# A helical minibinder against Vibrio DNA polymerase III subunit chi

The starting design was a 64-residue minibinder that set two helices against a surface made mostly of loops on the chi subunit of Vibrio DNA polymerase III. Every structure and every judgment of binding here was computed rather than measured.

Target sequence: MTVVTFYVLQDDSPQSSDAGFEEYVLFLLGHFASQNAKIYLNCADKSHAHRWDDKLFAQNATHFIAHNLIGEGPRYGSPLEIGHEGLKPSFNRNLVININLENSETIFARSASQVIEFVPCSEKQKQAARERFKRYREAGAEVQTVNVDTSH

Starting binder sequence: MRLYKIYRFAFRQYEAQLDFLIREYAKSTDPEEREIIRKDIEEVYEKAEEAAEKLVEILEEARR

The two are predicted to dock like this:
Amino acid sequence: MTVVTFYVLQDDSPQSSDAGFEEYVLFLLGHFASQNAKIYLNCADKSHAHRWDDKLFAQNATHFIAHNLIGEGPRYGSPLEIGHEGLKPSFNRNLVININLENSETIFARSASQVIEFVPCSEKQKQAARERFKRYREAGAEVQTVNVDTSH
Amino acid sequence: MRLYKIYRFAFRQYEAQLDFLIREYAKSTDPEEREIIRKDIEEVYEKAEEAAEKLVEILEEARR
């Protein structure tokens, strides 16, 4: 059974900015990779996926994450696989993180046991998230929300 | 210096991939999955060896 969690970004929080959102996604990737998750990061398009591949390549943090663009790495995959809208996660991914915030047509209800979605702060992106929420529930996934903690 | 950074990062990536693949092989009970992982381990290991050889070559050149 797929559990979908919508992480709700707070207005005026660090995560509501583009840079802050990216740092939050990096934090989540490190967190779930440390728990041995097999992650598929869904970007908006090929260019977006390549920017994230570059961002992870440049990461010098103590939590290095082996990663590859879908189709480029080992056949079984790495801890982190990076793809984009229109592609399917590899057969062994147990966590999908969707960062295609506006135009995501894909519902990952049968792709992994866990899916992370976001509710961003702009009205357009909020509406997109509401539509995905409804589609996941219609597909039979268990859907929940979590407010991103801004108290730190 | 550029080539050194490229191969150093490649080696680190391959090393992390090998660790991951070996852990997944140990957990897997599906014969088809195990064969995919085993072939991946062989291929990534060869790439790691090639990267290490390039690093040694670069370091030897720098000392001349």

On the binder's first helix, F9, R12, Q13 and A16 lay along target F57, F64, A66 and H67. Further on, binder Q17, F20 and L21 met the target loop running from G73 to P79, and binder E24 formed a salt bridge with target K38. From the second helix, E33, I36, I37 and D40 gathered around target Y76 in that same loop.

## Q13N

Binder Q13, on the first helix, rested against target A66 and hydrogen-bonded to the backbone of target H67. With Q13N, the binder was predicted to bind better, and this mutant became the baseline.

Asparagine kept both interactions. Binder L21 gained contact with target P74, while binder Q17 lost its hydrogen bond to target S78. The shorter amide may have let the helix settle differently, though the contacts offered no clear explanation.

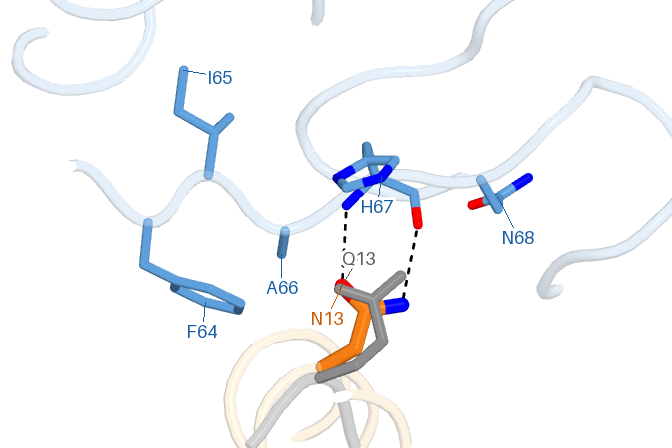
Q13N beside target F64 through N68, with the old side chain gray, the new one orange and target residues blue. Each close-up shows one of several predicted models, with close polar atoms joined by dashes; the text follows the consensus of the predictions, so the two can differ.

## R23W+I37L

Binder R23 only grazed target N36, while I37, on the second helix, leaned on target Y76. Per the model, R23W+I37L probably impaired recognition severely, and the baseline stood.

Binder L37 still met target Y76, but W23 found no lasting partner. Farther away, binder F9 lost contact with target F64 and H67. The first helix may have shifted, and either change could have been responsible.

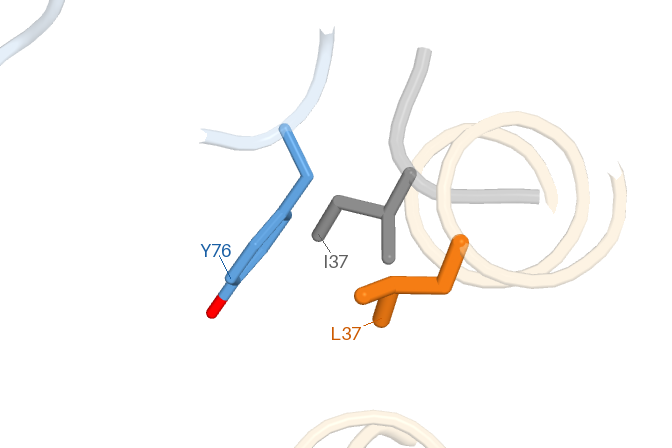
I37L next to target Y76.

## F20Q

Binder F20 lay at the center of the interface, against target K38 and Y76 through P79. Predicted affinity following F20Q turned out far lower, and the change was dropped.

The mutant could not be placed reliably on the target. A flexible, polar glutamine was probably a poor substitute for a broad ring lying across the loop.

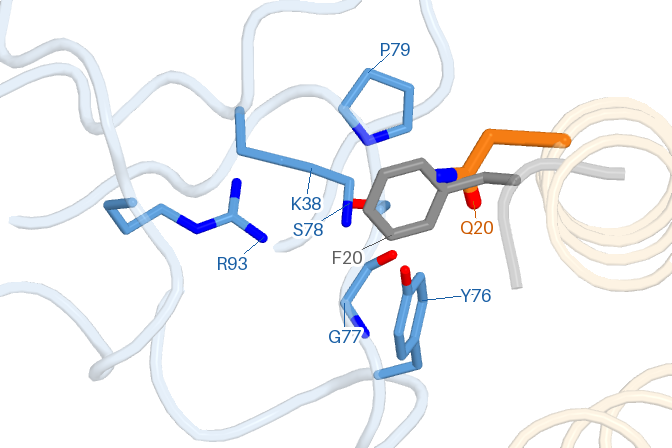
F20Q among target K38, Y76 through P79, and R93.

## I6V+N13F

Binder I6 brushed target F57, and binder N13 touched target A66 while bonding to the H67 backbone. The I6V+N13F substitutions reduced modelled affinity and were not kept.

Binder V6 made no stable contact. F13 lay against target F64, A66 and H67, but its side chain could not form the hydrogen bond. That loss plausibly outweighed the added packing, although I6V may have contributed.

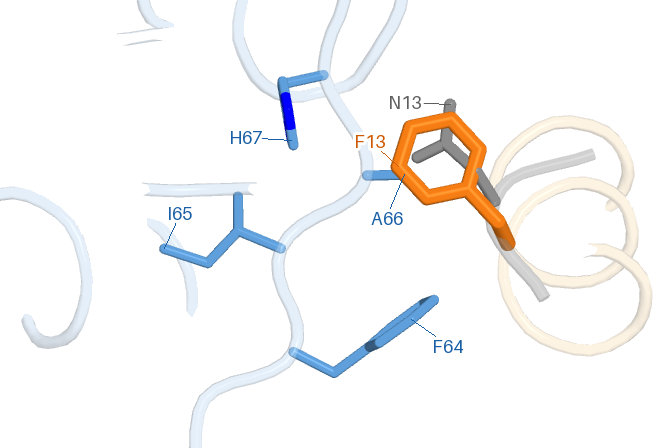
N13F alongside target F64, I65, A66 and H67.

## A16L+E33A

Binder A16 sat against target F64, and E33, on the second helix, touched target Y76. With A16L+E33A in place, the binder was expected to bind worse, so the baseline remained.

Binder L16 reached target A66 as well as F64, but binder N13 lost A66, and A33 no longer held contact with the target. Leucine may have crowded its neighbors, or alanine may have left target Y76 less covered.

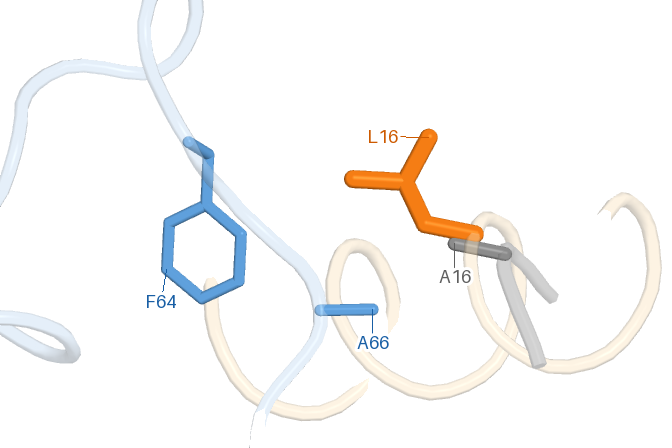
A16L facing target F64 and A66.

## D40E

Binder D40, on the second helix, touched target P74 and R75 and hydrogen-bonded to the backbone of R75 and Y76. The model indicated that D40E probably did great harm to recognition, and it was set aside.

No dependable bound arrangement emerged. Since the charge was unchanged, the likely problem was geometry: an extra methylene could carry the carboxylate out of line with the loop's backbone amides.

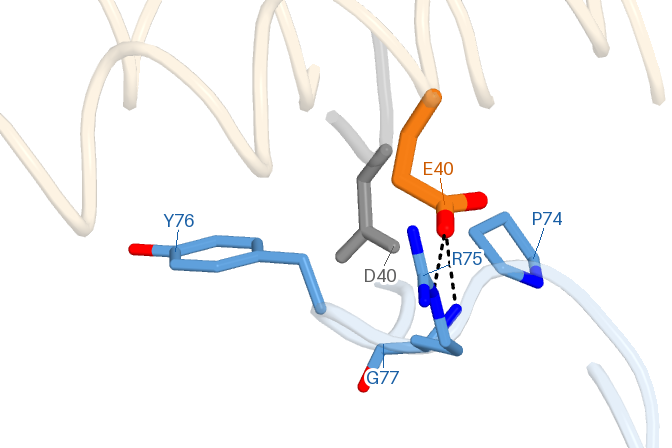
D40E at target P74, R75, Y76 and G77.

## A16G+L21Y

Binder A16 contacted target F64, and binder L21 lay on target P74 and Y76. Computed affinity following A16G+L21Y turned out about the same, and the baseline was retained.

Binder G16 only skimmed target A66 and P79. Y21 preserved leucine's contacts and added packing and a backbone hydrogen bond at target G77. A gain there may have offset glycine's lost packing and weaker helix preference, or both changes may have mattered little.

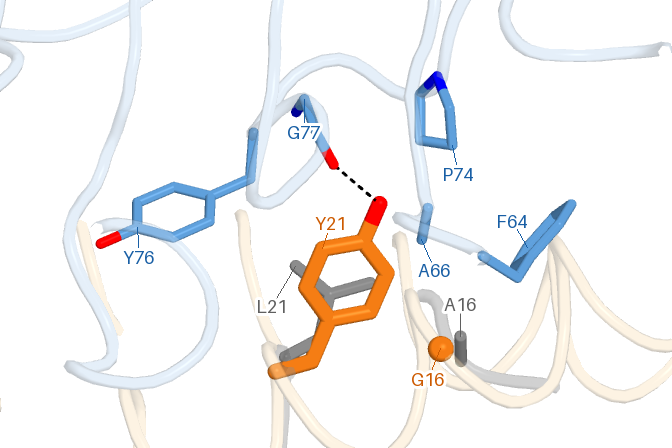
A16G+L21Y with target F64, A66, P74, Y76 and G77.

## L21N+E33D

Binder L21 covered target P74 and Y76, while binder E33 reached Y76 from the other helix. The L21N+E33D substitutions sharply reduced predicted affinity and were discarded.

The model found no convincing placement. Asparagine probably removed useful nonpolar surface beside the proline and tyrosine rings, but the shorter aspartate could also have played a part.

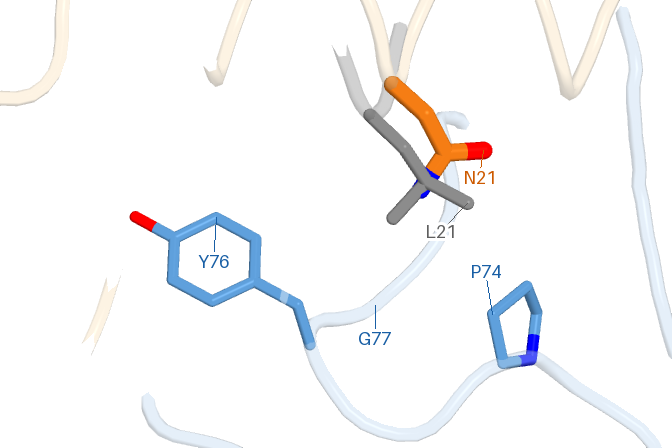
L21N near target P74, Y76 and G77.

## L21M+E24A

Binder L21 touched target P74 and Y76. One turn along, binder E24 paired with target K38 and hydrogen-bonded to Y76. Once L21M+E24A was made, the binder was predicted to bind far worse, leaving the baseline as it was.

Binder M21 retained only target P74. A24 still touched target Y76 but offered neither the salt bridge nor the hydrogen bond. Those polar losses were a likely cause, though they could not be separated from the methionine's effect.

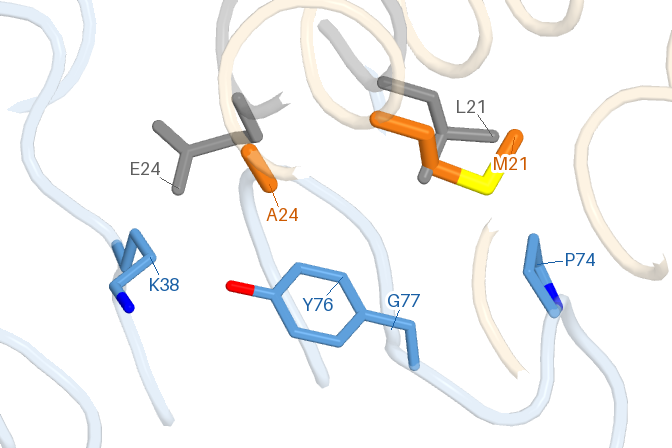
L21M+E24A beside target K38, P74, Y76 and G77.

## Q17F+E24M

Binder Q17 hydrogen-bonded to target N68 and touched P74 and S78, while binder E24 linked target K38 and Y76. According to the model, Q17F+E24M probably weakened recognition greatly, and neither change was kept.

Binder F17 spread over target A66, P74, G77 and S78, and binder M24 touched target N36 and Y76. Both positions had given up polar bonds for nonpolar contact, apparently a poor trade overall, though each one's share was unknown.

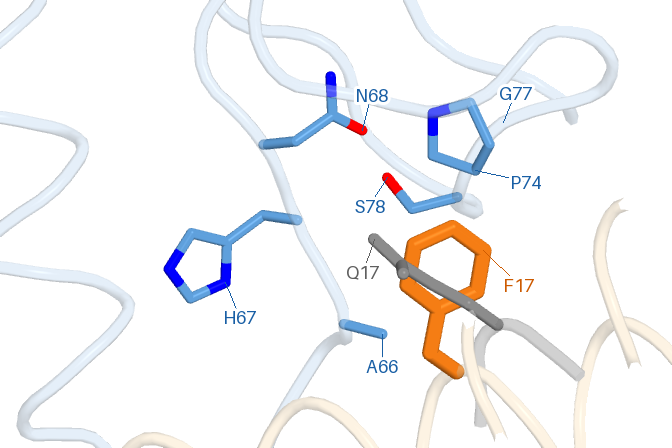
Q17F among target A66, H67, N68, P74, G77 and S78.

## Q17W+V44T

Binder Q17 bonded to target N68 and lay against P74 and S78, while V44, on the second helix, just reached target P74. Predicted affinity following Q17W+V44T turned out higher, and both changes entered the baseline.

Binder W17 hydrogen-bonded to the backbone of target H67 and contacted H67, N68, G73, P74 and S78. Binder T44 stayed peripheral, while binder E33 and I36 picked up target F91. An indole combines a broad face with a hydrogen-bond donor, which may have suited this site, but the gain could be assigned only to the pair.

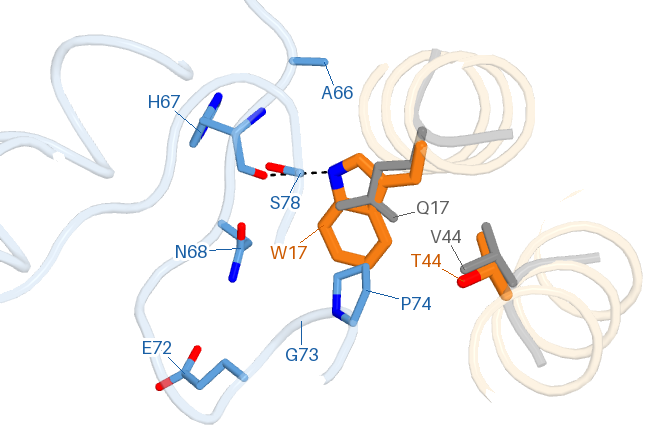
Q17W+V44T with target A66 through N68, E72 through P74, and S78.

## F9N+N13Q

Binder F9 rested on target F57, F64 and H67. Binder N13 now touched target F64 and still bonded to the H67 backbone. The F9N+N13Q substitutions enhanced modelled affinity, making this mutant the baseline.

Binder N9 touched target F57 and hydrogen-bonded to its backbone, and Q13 added a bond to the target H67 side chain while keeping the backbone one. Binder R12 exchanged its backbone partner, target A61, for F57 and Q59, and binder E43 formed a salt bridge with target R75. The richer polar network probably helped. Since asparagine had earlier beaten glutamine at position 13, the preferred length may have depended on its neighbors, or F9N may have carried the pair.

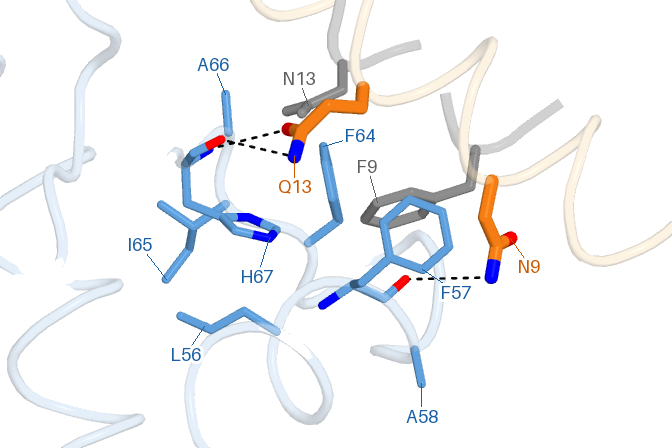
F9N+N13Q along target L56 through A58 and F64 through H67.

## A16V

By this point, binder A16 made only glancing contact with target F64 and A66. With A16V, the binder was expected to bind about equally well, and alanine stayed.

Valine settled against target A66, but binder R12 lost its bond to target F57 and binder E43 its bridge to target R75. Gains and losses across the interface seemed to cancel.

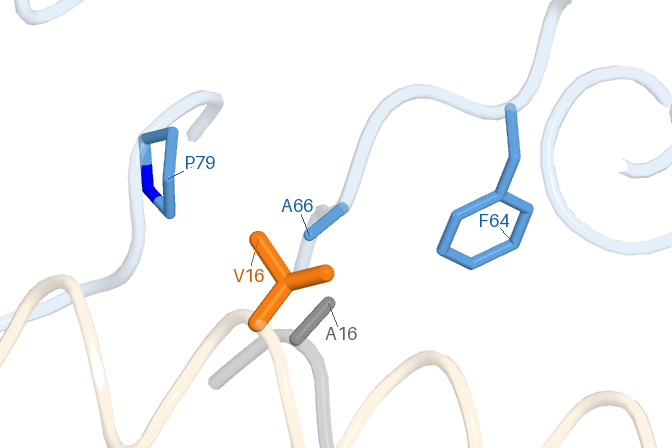
A16V near target F64, A66 and P79.

## E24Y

Binder E24 still held its salt bridge to target K38 and its hydrogen bond to target Y76. Per the model, E24Y probably impaired recognition drastically, and it was rejected.

The mutant's position on the target was left uncertain. Tyrosine removed the charge and added bulk, and the outcome supported the inference that losing this carboxylate had also hurt the mutants carrying E24A and E24M.

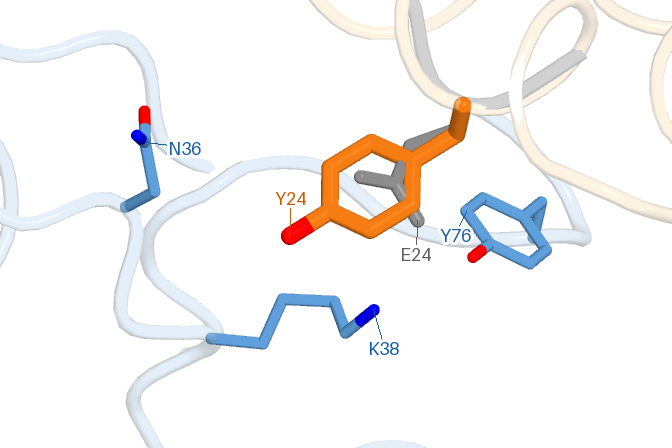
E24Y laid onto the baseline's pose, with target N36, K38 and Y76.

## I36T+E43M

On the second helix, I36 pressed against target R75 and Y76, and binder E43 paired with R75. Computed affinity following I36T+E43M turned out much lower, so the baseline held.

No trustworthy complex was predicted. Threonine offered less nonpolar surface and methionine could not form the salt bridge, so either or both may have loosened the hold around target R75.

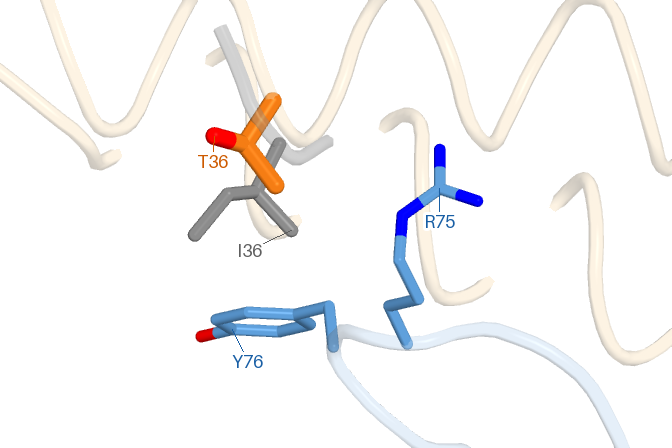
I36T laid onto the baseline's pose, beside target R75 and Y76.

## W17M

Binder W17 lay on target G73 and P74 and hydrogen-bonded to the H67 backbone. The W17M substitution reduced predicted affinity, and tryptophan was retained.

Methionine touched target A66, P74 and S78 but lacked the hydrogen bond. Binder R12 also lost its bonds to target F57 and Q59, and binder Q13 its bond to the target H67 side chain. This suggested that the indole both anchored its own site and steadied the nearby polar network.

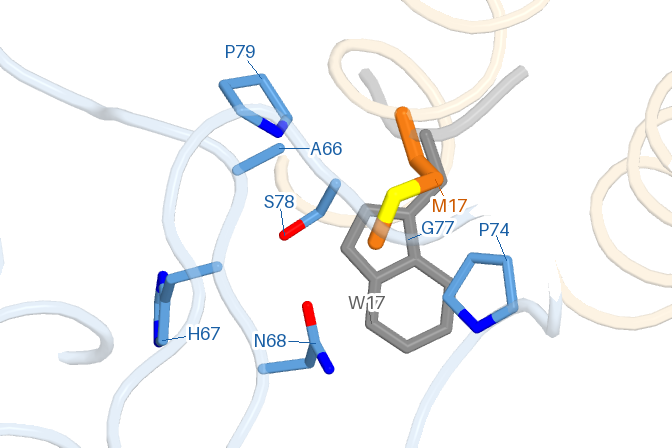
W17M among target A66 through N68, P74, and G77 through P79.

## F20M+K39D

Binder F20 spanned target K38 and Y76 through P79, while K39, on the second helix, lightly brushed target R75. With F20M+K39D, the binder was predicted to bind far worse, and the pair was not adopted.

Binder M20 kept target Y76, S78 and P79 but lost K38 and G77, and binder D39 remained marginal. As with F20Q, the missing ring was a likely cause, although the charge reversal could not be excluded.

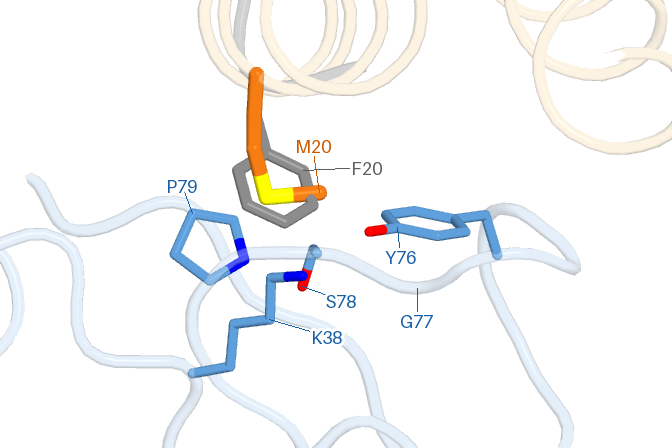
F20M against target K38 and Y76 through P79.

## The resulting design and what the target favored

The best design was the baseline established by F9N+N13Q. It differed from the start by F9N+Q17W+V44T, position 13 having returned to glutamine. It was predicted to bind far better than the starting design, with a confidently modelled interface.

Final binder sequence: MRLYKIYRNAFRQYEAWLDFLIREYAKSTDPEEREIIRKDIEETYEKAEEAAEKLVEILEEARR

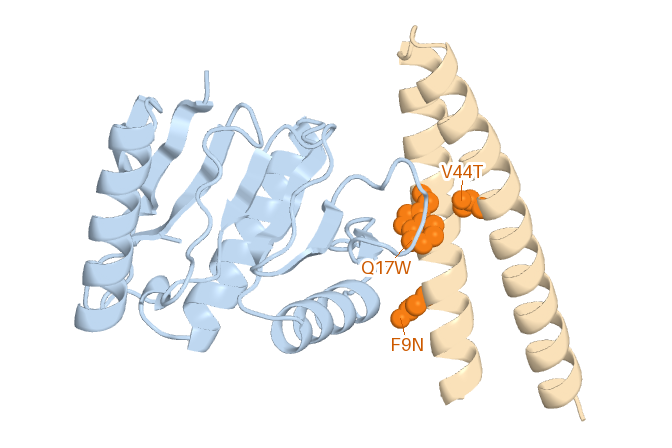
The whole final complex, with the target pale blue, the binder pale orange and side chains that differ from the start as orange spheres.

The predictions favored a binder that enclosed the target loop around Y76 with both helices. The clearest preferences were binder F20 for a flat ring across the loop, E24 for a carboxylate between target K38 and Y76, and D40 for a short acid at the loop backbone. Nonpolar L21, I36 and I37 and acidic E33 and E43 completed the binder's enclosure, though these were changed only in pairs.

Along target F57 to H67, the predictions favored hydrogen bonds to exposed backbone, supplied by amides at binder positions 9 and 13, arginine at 12 and tryptophan at 17. Position 16 accepted alanine or valine, and the value of binder T44 was unresolved. They argued against lengthening binder D40, removing the ring at 20 or the charge at 24, and trading hydrogen bonds at 13 or 17 for nonpolar contact alone.